The binder covers a surface built from helices, strands and loops on a YgiT-type zinc finger domain-containing protein from the Terrabacteria group. The helical part mixes glutamates with small or greasy side chains, while the neighbouring strands and loops offer hydrophobic patches among charges of both signs.

The target sequence, possibly a single domain of the protein: MGIRFQTKETRMICVICKQAHLKEGMGTSLFERDGMTLIIKNVPKLICPNCGEEYTDEETTEQLLQIAEEAERTGVLTDIRRYTAA

The starting design, a 91-residue minibinder: ERVRFNFLGKLVELEGMDAAEFRDKDVTATLQRADSDDPDDVISATTRPRDWQGILNGPFSPSELDPTADYYLTIDGRRFLIADGKARLVN

In silico complex, binder last:
């Protein structure tokens, strides 16, 4: 049985340990600046099952930065949120 | 404030760069595999460090990069060797 989906995605090997492919998981991202603290939970991450390194892809990082910049603009001092992709 | 480059989902610090110097300024960045000297292998993008930690996010598609390879990143006249999730200034 050789059903092969024609995806261009290649599972990424960990750039740190180079011994395992990254797996999807969830993590927490912290943003701190000038007295503001923003904690965003349930962020999609890729996680190395061998060494535990966490990766936040460019698309997710862009969403996190937009969230942090908006929170700062609106005067957030301390907040804990669940990640929601815009 | 430091500048960090998002390489394949891992943030690497670019020592010697100051994000305040790039306020309201686009910068051109290039990547090339360290094992190649072919000018056709250079990929280039224009980006701007974000206010948060000077992050250079998304200038390059992950599908254009090989996670098992080392890369030279050139930005703002500086050259960094990116290897093993770290960046080291080389000029």
């Amino acid at each position: 049985m050789g059903i092969r989906f024609q995806t261009k995605e290649t599972r990424m090997i960990c750039v740190i340990c180079k011994q395992a492919h990254l797996k999807e998981g969830m993590g927490t991202s912290l943003f701190e600046r000038d007295g503001m603290t923003l904690i965003i939970k349930n962020v999609p991450k890729l996680i190395c099952p061998n060494c535990g390194e966490e990766y936040t892809d460019e698309e997710t990082t862009e969403q996190l930065l937009q969230i942090a910049e908006e929170a700062e603009r609106t005067g957030v001092l301390t907040d804990i949120r669940r990640y929601t992709a815009a | 404030e430091r500048v960090r480059f998002n390489f394949l989902g891992k943030l690497v610090e670019l020592e010697g760069m100051d994000a305040a110097e790039f306020r309201d300024k686009d910068v051109t960045a290039t990547l090339q595999r360290a094992d190649s000297d072919d000018p056709d292998d250079v990929i280039s993008a224009t980006t701007r460090p974000r206010d948060w930690q000077g992050i250079l996010n998304g200038p390059f598609s992950p599908s254009e990069l090989d996670p098992t390879a080392d890369y030279y990143l050139t930005i703002d006249g500086r050259r960094f060797l990116i290897a093993d999730g770290k960046a080291r200034l080389v000029n």

Every structure and binding outcome here comes from computation, and nothing has been measured. Each step edits the current lead, the best design so far, and is compared with it.

## Step 1: K to E at position 10

The predicted consequence of changing K to E at position 10 is greatly weakened binding. On the binder's second strand, K10 forms a salt bridge with the target's E53 and rests against Y55. The variant has no reliably modelled pose, plausibly because glutamate turns that attraction into repulsion. The starting design remains the lead.

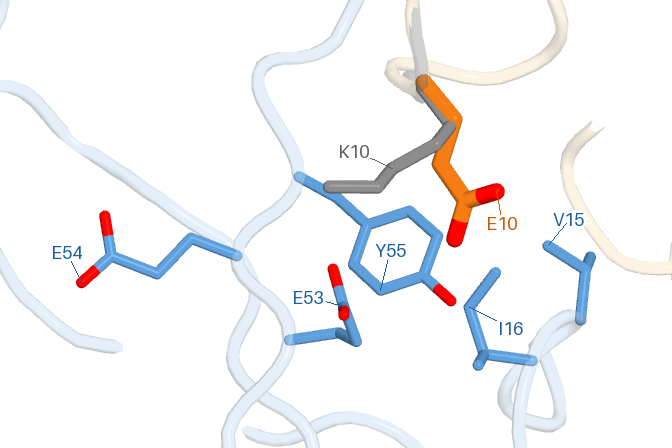
K to E at position 10, laid onto the earlier pose near the target's E53 and Y55, with the old side chain gray, the new one orange and target residues blue. Only one of the repeated predictions is pictured each time, with dashes for its possible hydrogen bonds; the discussion ignores those that don't recur across predictions.

## Step 2: N to Y at position 57

With N to Y at position 57, predicted affinity is far lower than the current lead's. This loop asparagine hydrogen bonds to the backbone of the target's E58 and nestles against E58 and T61. Tyrosine leaves the binder without a dependable placement, perhaps because its ring cannot fit where the small amide does. The edit is dropped.

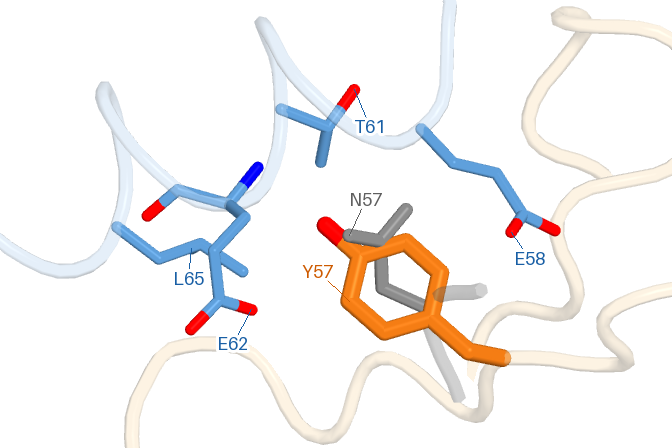
N to Y at position 57, with the target's E58, T61, E62 and L65.

## Step 3: D to T at position 84

The modelled outcome of D to T at position 84 is no real change in binding. The binder's loop loses its salt bridge to the target's K18, and threonine only grazes V15 and I16. Elsewhere, the binder's E1 pairs with the target's R33. The K18 bridge looks dispensable, though the new pairing may offset its loss. The lead is unchanged.

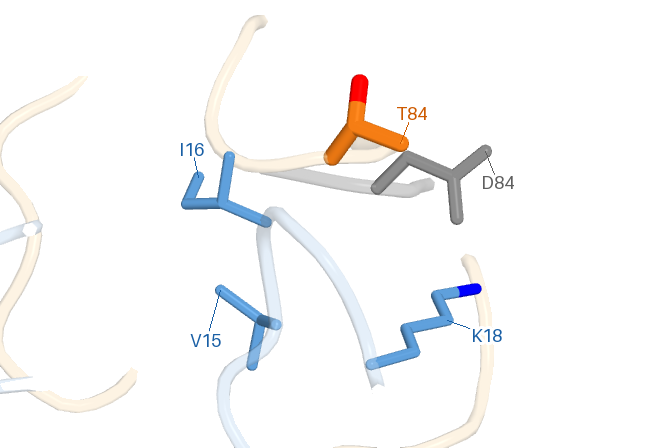
D to T at position 84, with the target's V15, I16 and K18.

## Step 4: R to E at position 50

Changing R to E at position 50 is predicted to weaken binding severely. From a binder loop, R50 reaches the target's helix, bridging to E62 and E69 and leaning on L65. No convincing complex emerges with glutamate, which would bring negative charge to an already acidic face. The lead keeps its arginine.

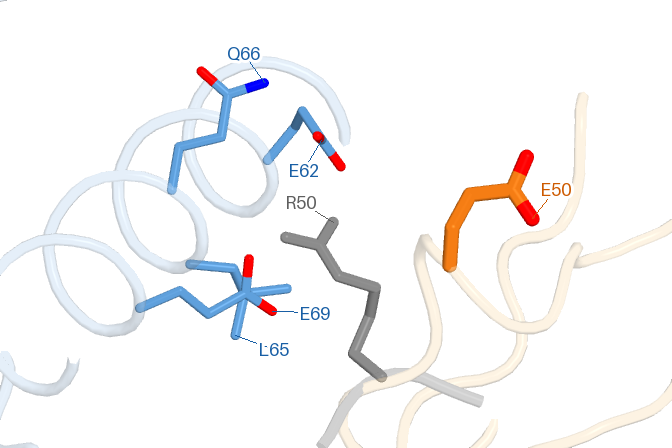
R to E at position 50, laid onto the earlier pose beside the target's E62, L65 and E69.

## Step 5: Positions 36, 50 and 67

Three loop edits come together: S to D at position 36, R to S at position 50 and P to A at position 67. Computed affinity is about the same as the lead's, so none is kept.

Position 36 has no consistent target contact in either form, and A67 sits against the target's M12 and I13 as proline did. S50 gives up the salt bridges and just brushes L65. Unless the other edits compensate, this suggests that step 4 suffers more from adding an acid than from removing arginine.

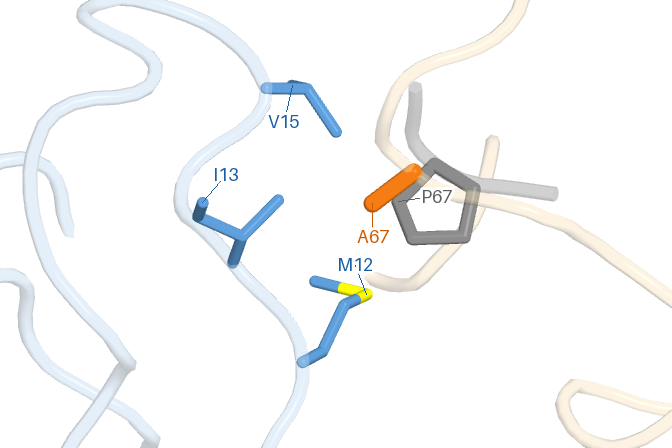
P to A at position 67, with the target's M12, I13 and V15.

## Step 6: W to L at position 52

The predicted outcome of W to L at position 52 is a gain in binding. The loop tryptophan spreads across the target's F31, E32, R33 and M36 and the helical L65, A68, E69 and E72. Leucine keeps just F31, R33 and A68, while the binder's N6 gains a hydrogen bond to the backbone of the target's T56.

A smaller footprint does not itself explain the gain, but it may let the binder settle better elsewhere. This variant becomes the current lead.

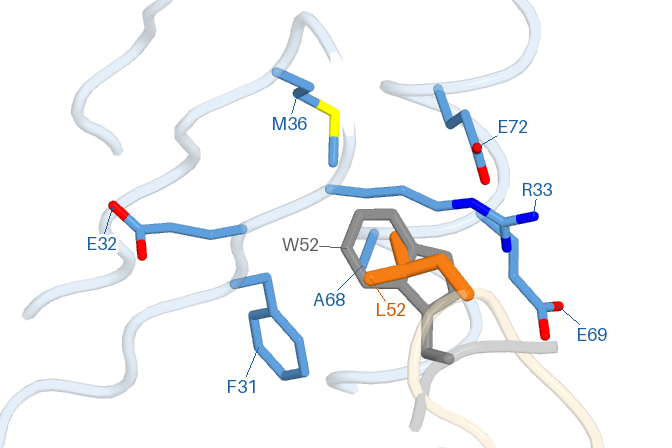
W to L at position 52, with target residues including F31, R33, M36 and A68.

## Step 7: D to K at position 51

The expected consequence of D to K at position 51 is preserved binding. Either side chain on this loop only skims the target's R33, which may be why reversing the charge matters so little here. The binder's L52 picks up a contact with the target's L65, but the lead stays as it is.

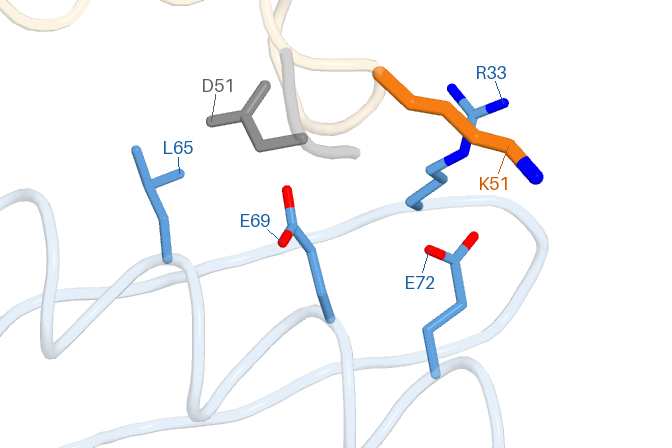
D to K at position 51, with the target's R33, L65, E69 and E72.

## Step 8: Positions 11 and 62

With L to F at position 11 and P to D at position 62, predicted affinity is higher than the lead's. On the binder's second strand, L11 has no lasting target contact, whereas the larger phenylalanine reaches the target's T61. In the loop, proline's faint touch on the target's E58 disappears with aspartate.

The added packing is a plausible explanation, but neither edit is tested alone. Both are carried forward.

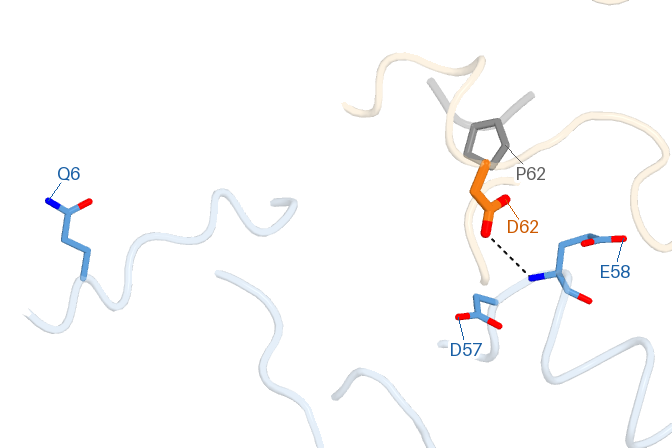
P to D at position 62, with the target's Q6, D57 and E58.

## Step 9: G to L at position 9

The computed outcome of G to L at position 9 is a large loss of binding. This loop glycine makes a backbone-to-backbone hydrogen bond with the target's T56. Glycine allows close approach and unusual backbone angles, and leucine may spoil either. The variant cannot be placed with confidence and is discarded.

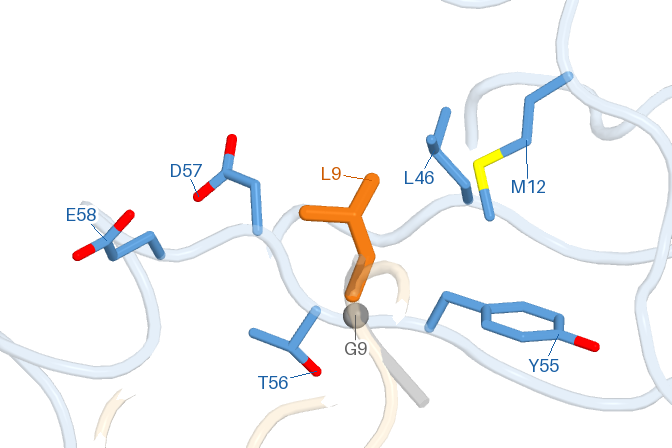
G to L at position 9, with target residues including M12, Y55 and T56.

## Step 10: Positions 17, 52 and 53

The loop edits are M to A at position 17, L to W at position 52 and Q to N at position 53. Their predicted consequence is much weaker binding.

Tryptophan regains a broad footprint, including the target's M36, L65 and E72. Q53 had rested on the target's F31, but the shorter asparagine only glances off E32 and R33. Position 17 has no stable target contact either way, though trimming methionine could affect the binder's own fold. These contacts do not single out a cause, and the lead stands.

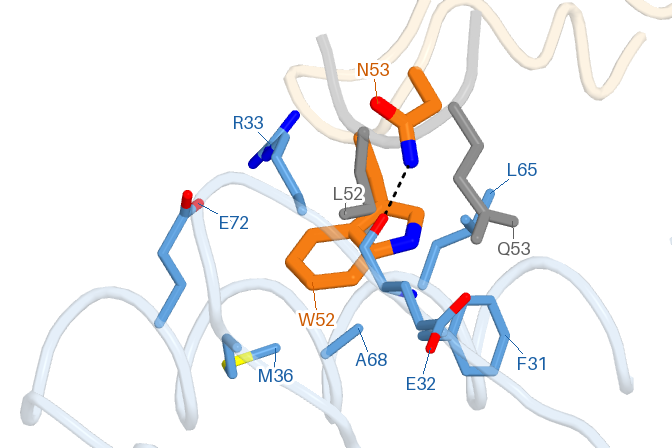
L to W at position 52 and Q to N at position 53, with target residues including F31, E32, R33 and M36.

## Step 11: Positions 8 and 53

With L to Y at position 8 and Q to W at position 53, modelled affinity falls far below the lead's. Y8 lies against the target's M12, as leucine did. W53 extends beyond the target's F31 to R33, M36, L65 and A68.

The binder's E1 also pairs with the target's R33 and its L52 reaches E72, but its P67 loses M12. The bulky rings may shift the binder's seating, though the contacts leave the size of the drop unexplained. Neither edit is kept.

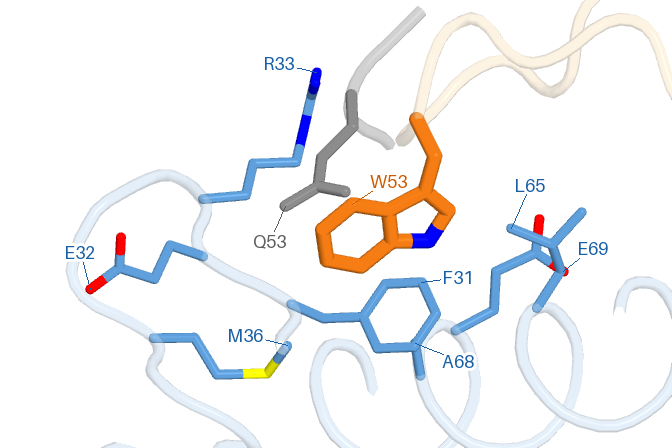
Q to W at position 53, with target residues including F31, R33, M36 and L65.

## Step 12: Positions 8, 10 and 11

This step combines L to H at position 8, K to H at position 10 and F to L at position 11. The predicted outcome is a steep loss of binding, with no trustworthy pose.

In the lead, L8 contacts the target's M12, K10 pairs with E53 and lies along I16 and Y55, and F11 meets T61. Histidine is more polar than leucine and, unlike lysine, mostly uncharged. Losing the lysine fits step 1, but any of these edits could contribute. All are dropped.

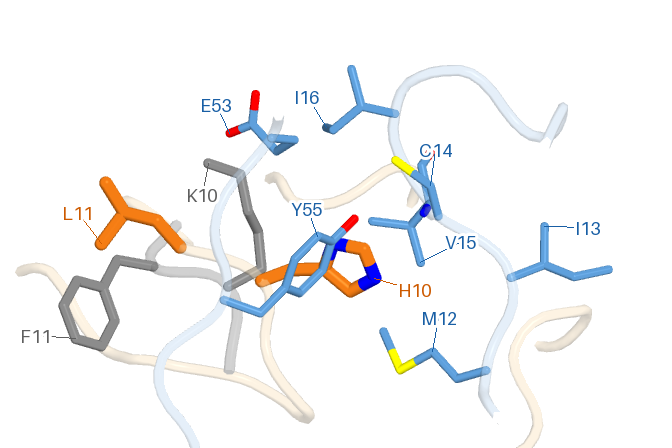
K to H at position 10 and F to L at position 11, laid onto the earlier pose near the target's I16, E53 and Y55.

## Step 13: Positions 51, 52 and 53

One loop receives D to K at position 51, L to W at position 52 and Q to N at position 53. The predicted consequence is strengthened binding, and all three enter the lead.

In the preceding lead, D51 has a salt bridge and a backbone hydrogen bond with the target's R33. K51 instead pairs with the target's E72, while lying against the like-charged R33. W52 keeps leucine's contacts with F31, R33 and A68, loses E69 and adds M36 and E72. N53 retains F31 and hydrogen bonds to the backbone of L30. Elsewhere, the binder's E1, K10 and F11 gain the target's R33, V15 and T56, respectively.

Step 10 has the same W52 and N53, and K51 alone makes little difference in step 7. The three may work as a unit, although the alanine at position 17 could also account for step 10.

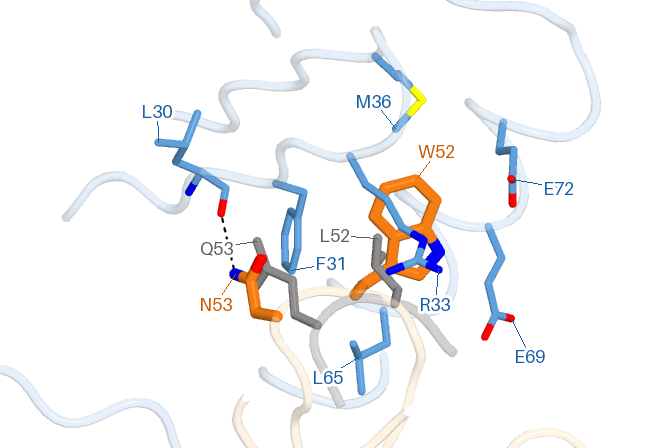
L to W at position 52 and Q to N at position 53, with target residues including L30, F31, M36 and E72.

## Step 14: Positions 50, 53 and 60

With R to Y at position 50, N to A at position 53 and F to D at position 60, expected affinity is much lower than the lead's.

Y50 lies against the target's E62 and L65 without arginine's salt bridges. A53 loses the L30 hydrogen bond and the F31 contact, only brushing R33. The backbone of loop residue F60 had hydrogen bonded to the target's E58, which D60 scarcely reaches. The binder's I55 also loses the target's T61. With so much changing, no single edit can be blamed, and none is kept.

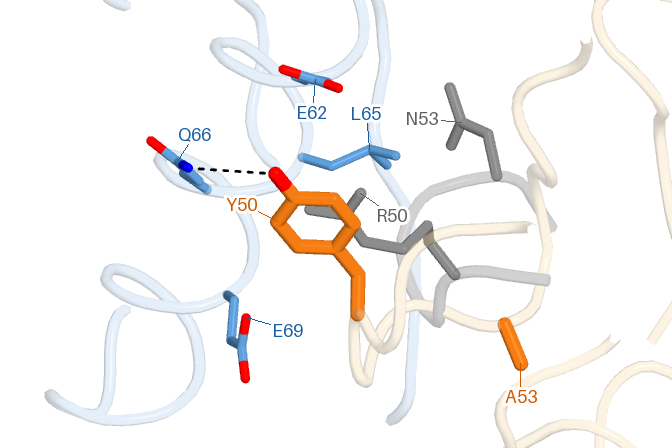
R to Y at position 50 and N to A at position 53, with the old binder laid onto the new pose near the target's E62, L65 and E69.

## Step 15: Positions 57 and 84

The modelled outcome of N to R at position 57 and D to W at position 84 is a major loss of binding, with no credible pose. The edits replace the amide that bonds to the backbone of the target's E58 and the acid that pairs with K18.

Steps 2 and 3 make position 57 the likelier cause, since arginine, like tyrosine, is much larger than asparagine. A tryptophan at position 84 could also interfere. The lead is unchanged.

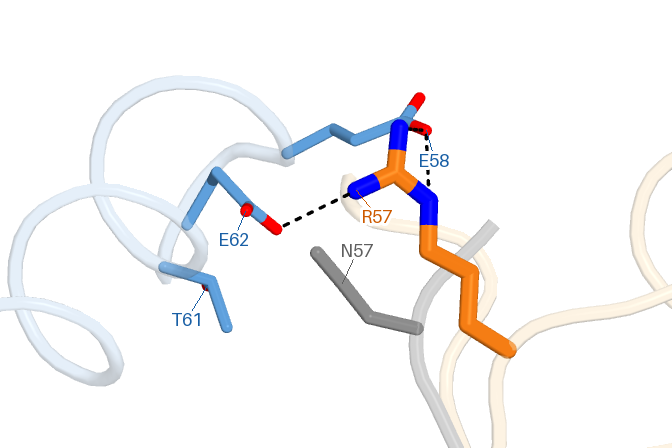
N to R at position 57, with the target's E58, T61 and E62.

## Step 16: F to D at position 60

Changing F to D at position 60 is predicted to weaken binding sharply. The backbone hydrogen bond to the target's E58 gives way to a close encounter between acids. Contacts shift elsewhere too: the binder's K10 loses the target's V15, K51 trades side-chain contact with R33 for a backbone hydrogen bond, and W52 gains E32 and a hydrogen bond to E72.

Repulsion or a reshaped loop could explain the drop. This edit alone may be enough to account for step 14, and it is not kept.

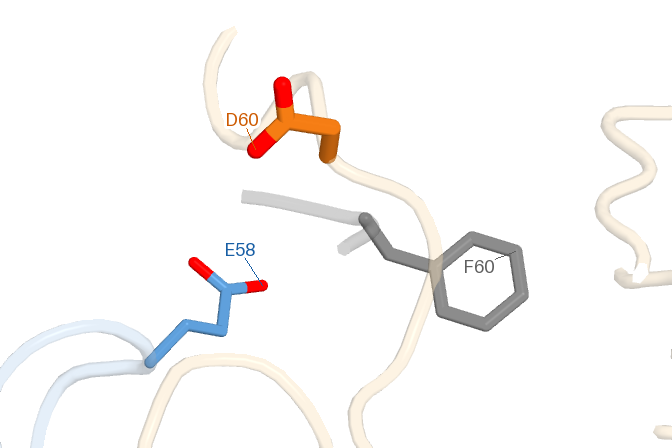
F to D at position 60, beside the target's E58.

## What this target wants

The best design is the lead from step 13: ERVRFNFLGKFVELEGMDAAEFRDKDVTATLQRADSDDPDDVISATTRPRKWNGILNGPFSDSELDPTADYYLTIDGRRFLIADGKARLVN

It differs from the start by F11, K51, N53 and D62, with W52 restored. Its predicted binding is far better than the starting design's, and its interface is modelled with confidence.

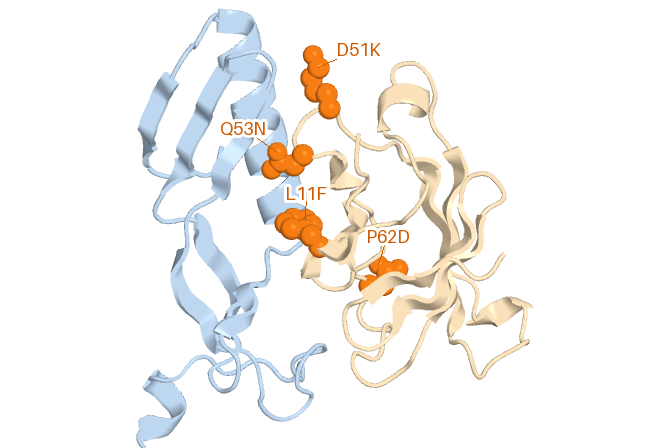
The final complex, with the target pale blue, the binder pale orange and side chains that differ from the start as orange spheres.

The predictions favor glycine at binder position 9 against the backbone of the target's T56, a positive side chain at position 10 facing E53, and a compact asparagine at position 57 by the backbone of E58. They also favor keeping the binder's F60 over an aspartate. F11, which rests on the target's T56 and T61, shares its credit with D62.

Around the target's F31, M36 and E72, the predictions favor the binder's K51, W52 and N53 as a set, with a positive charge, a broad ring and a small amide in a row. With the original neighbours, leucine does better at position 52. The salt bridges from the binder's R50 and D84 appear more negotiable.

The things to avoid are acids at positions 10, 50 and 60, where they face target glutamates, and bulky replacements at positions 9 and 57. Extra contact is no guarantee either, as the large rings tried at positions 8 and 53 cover more of the target yet together lower predicted binding.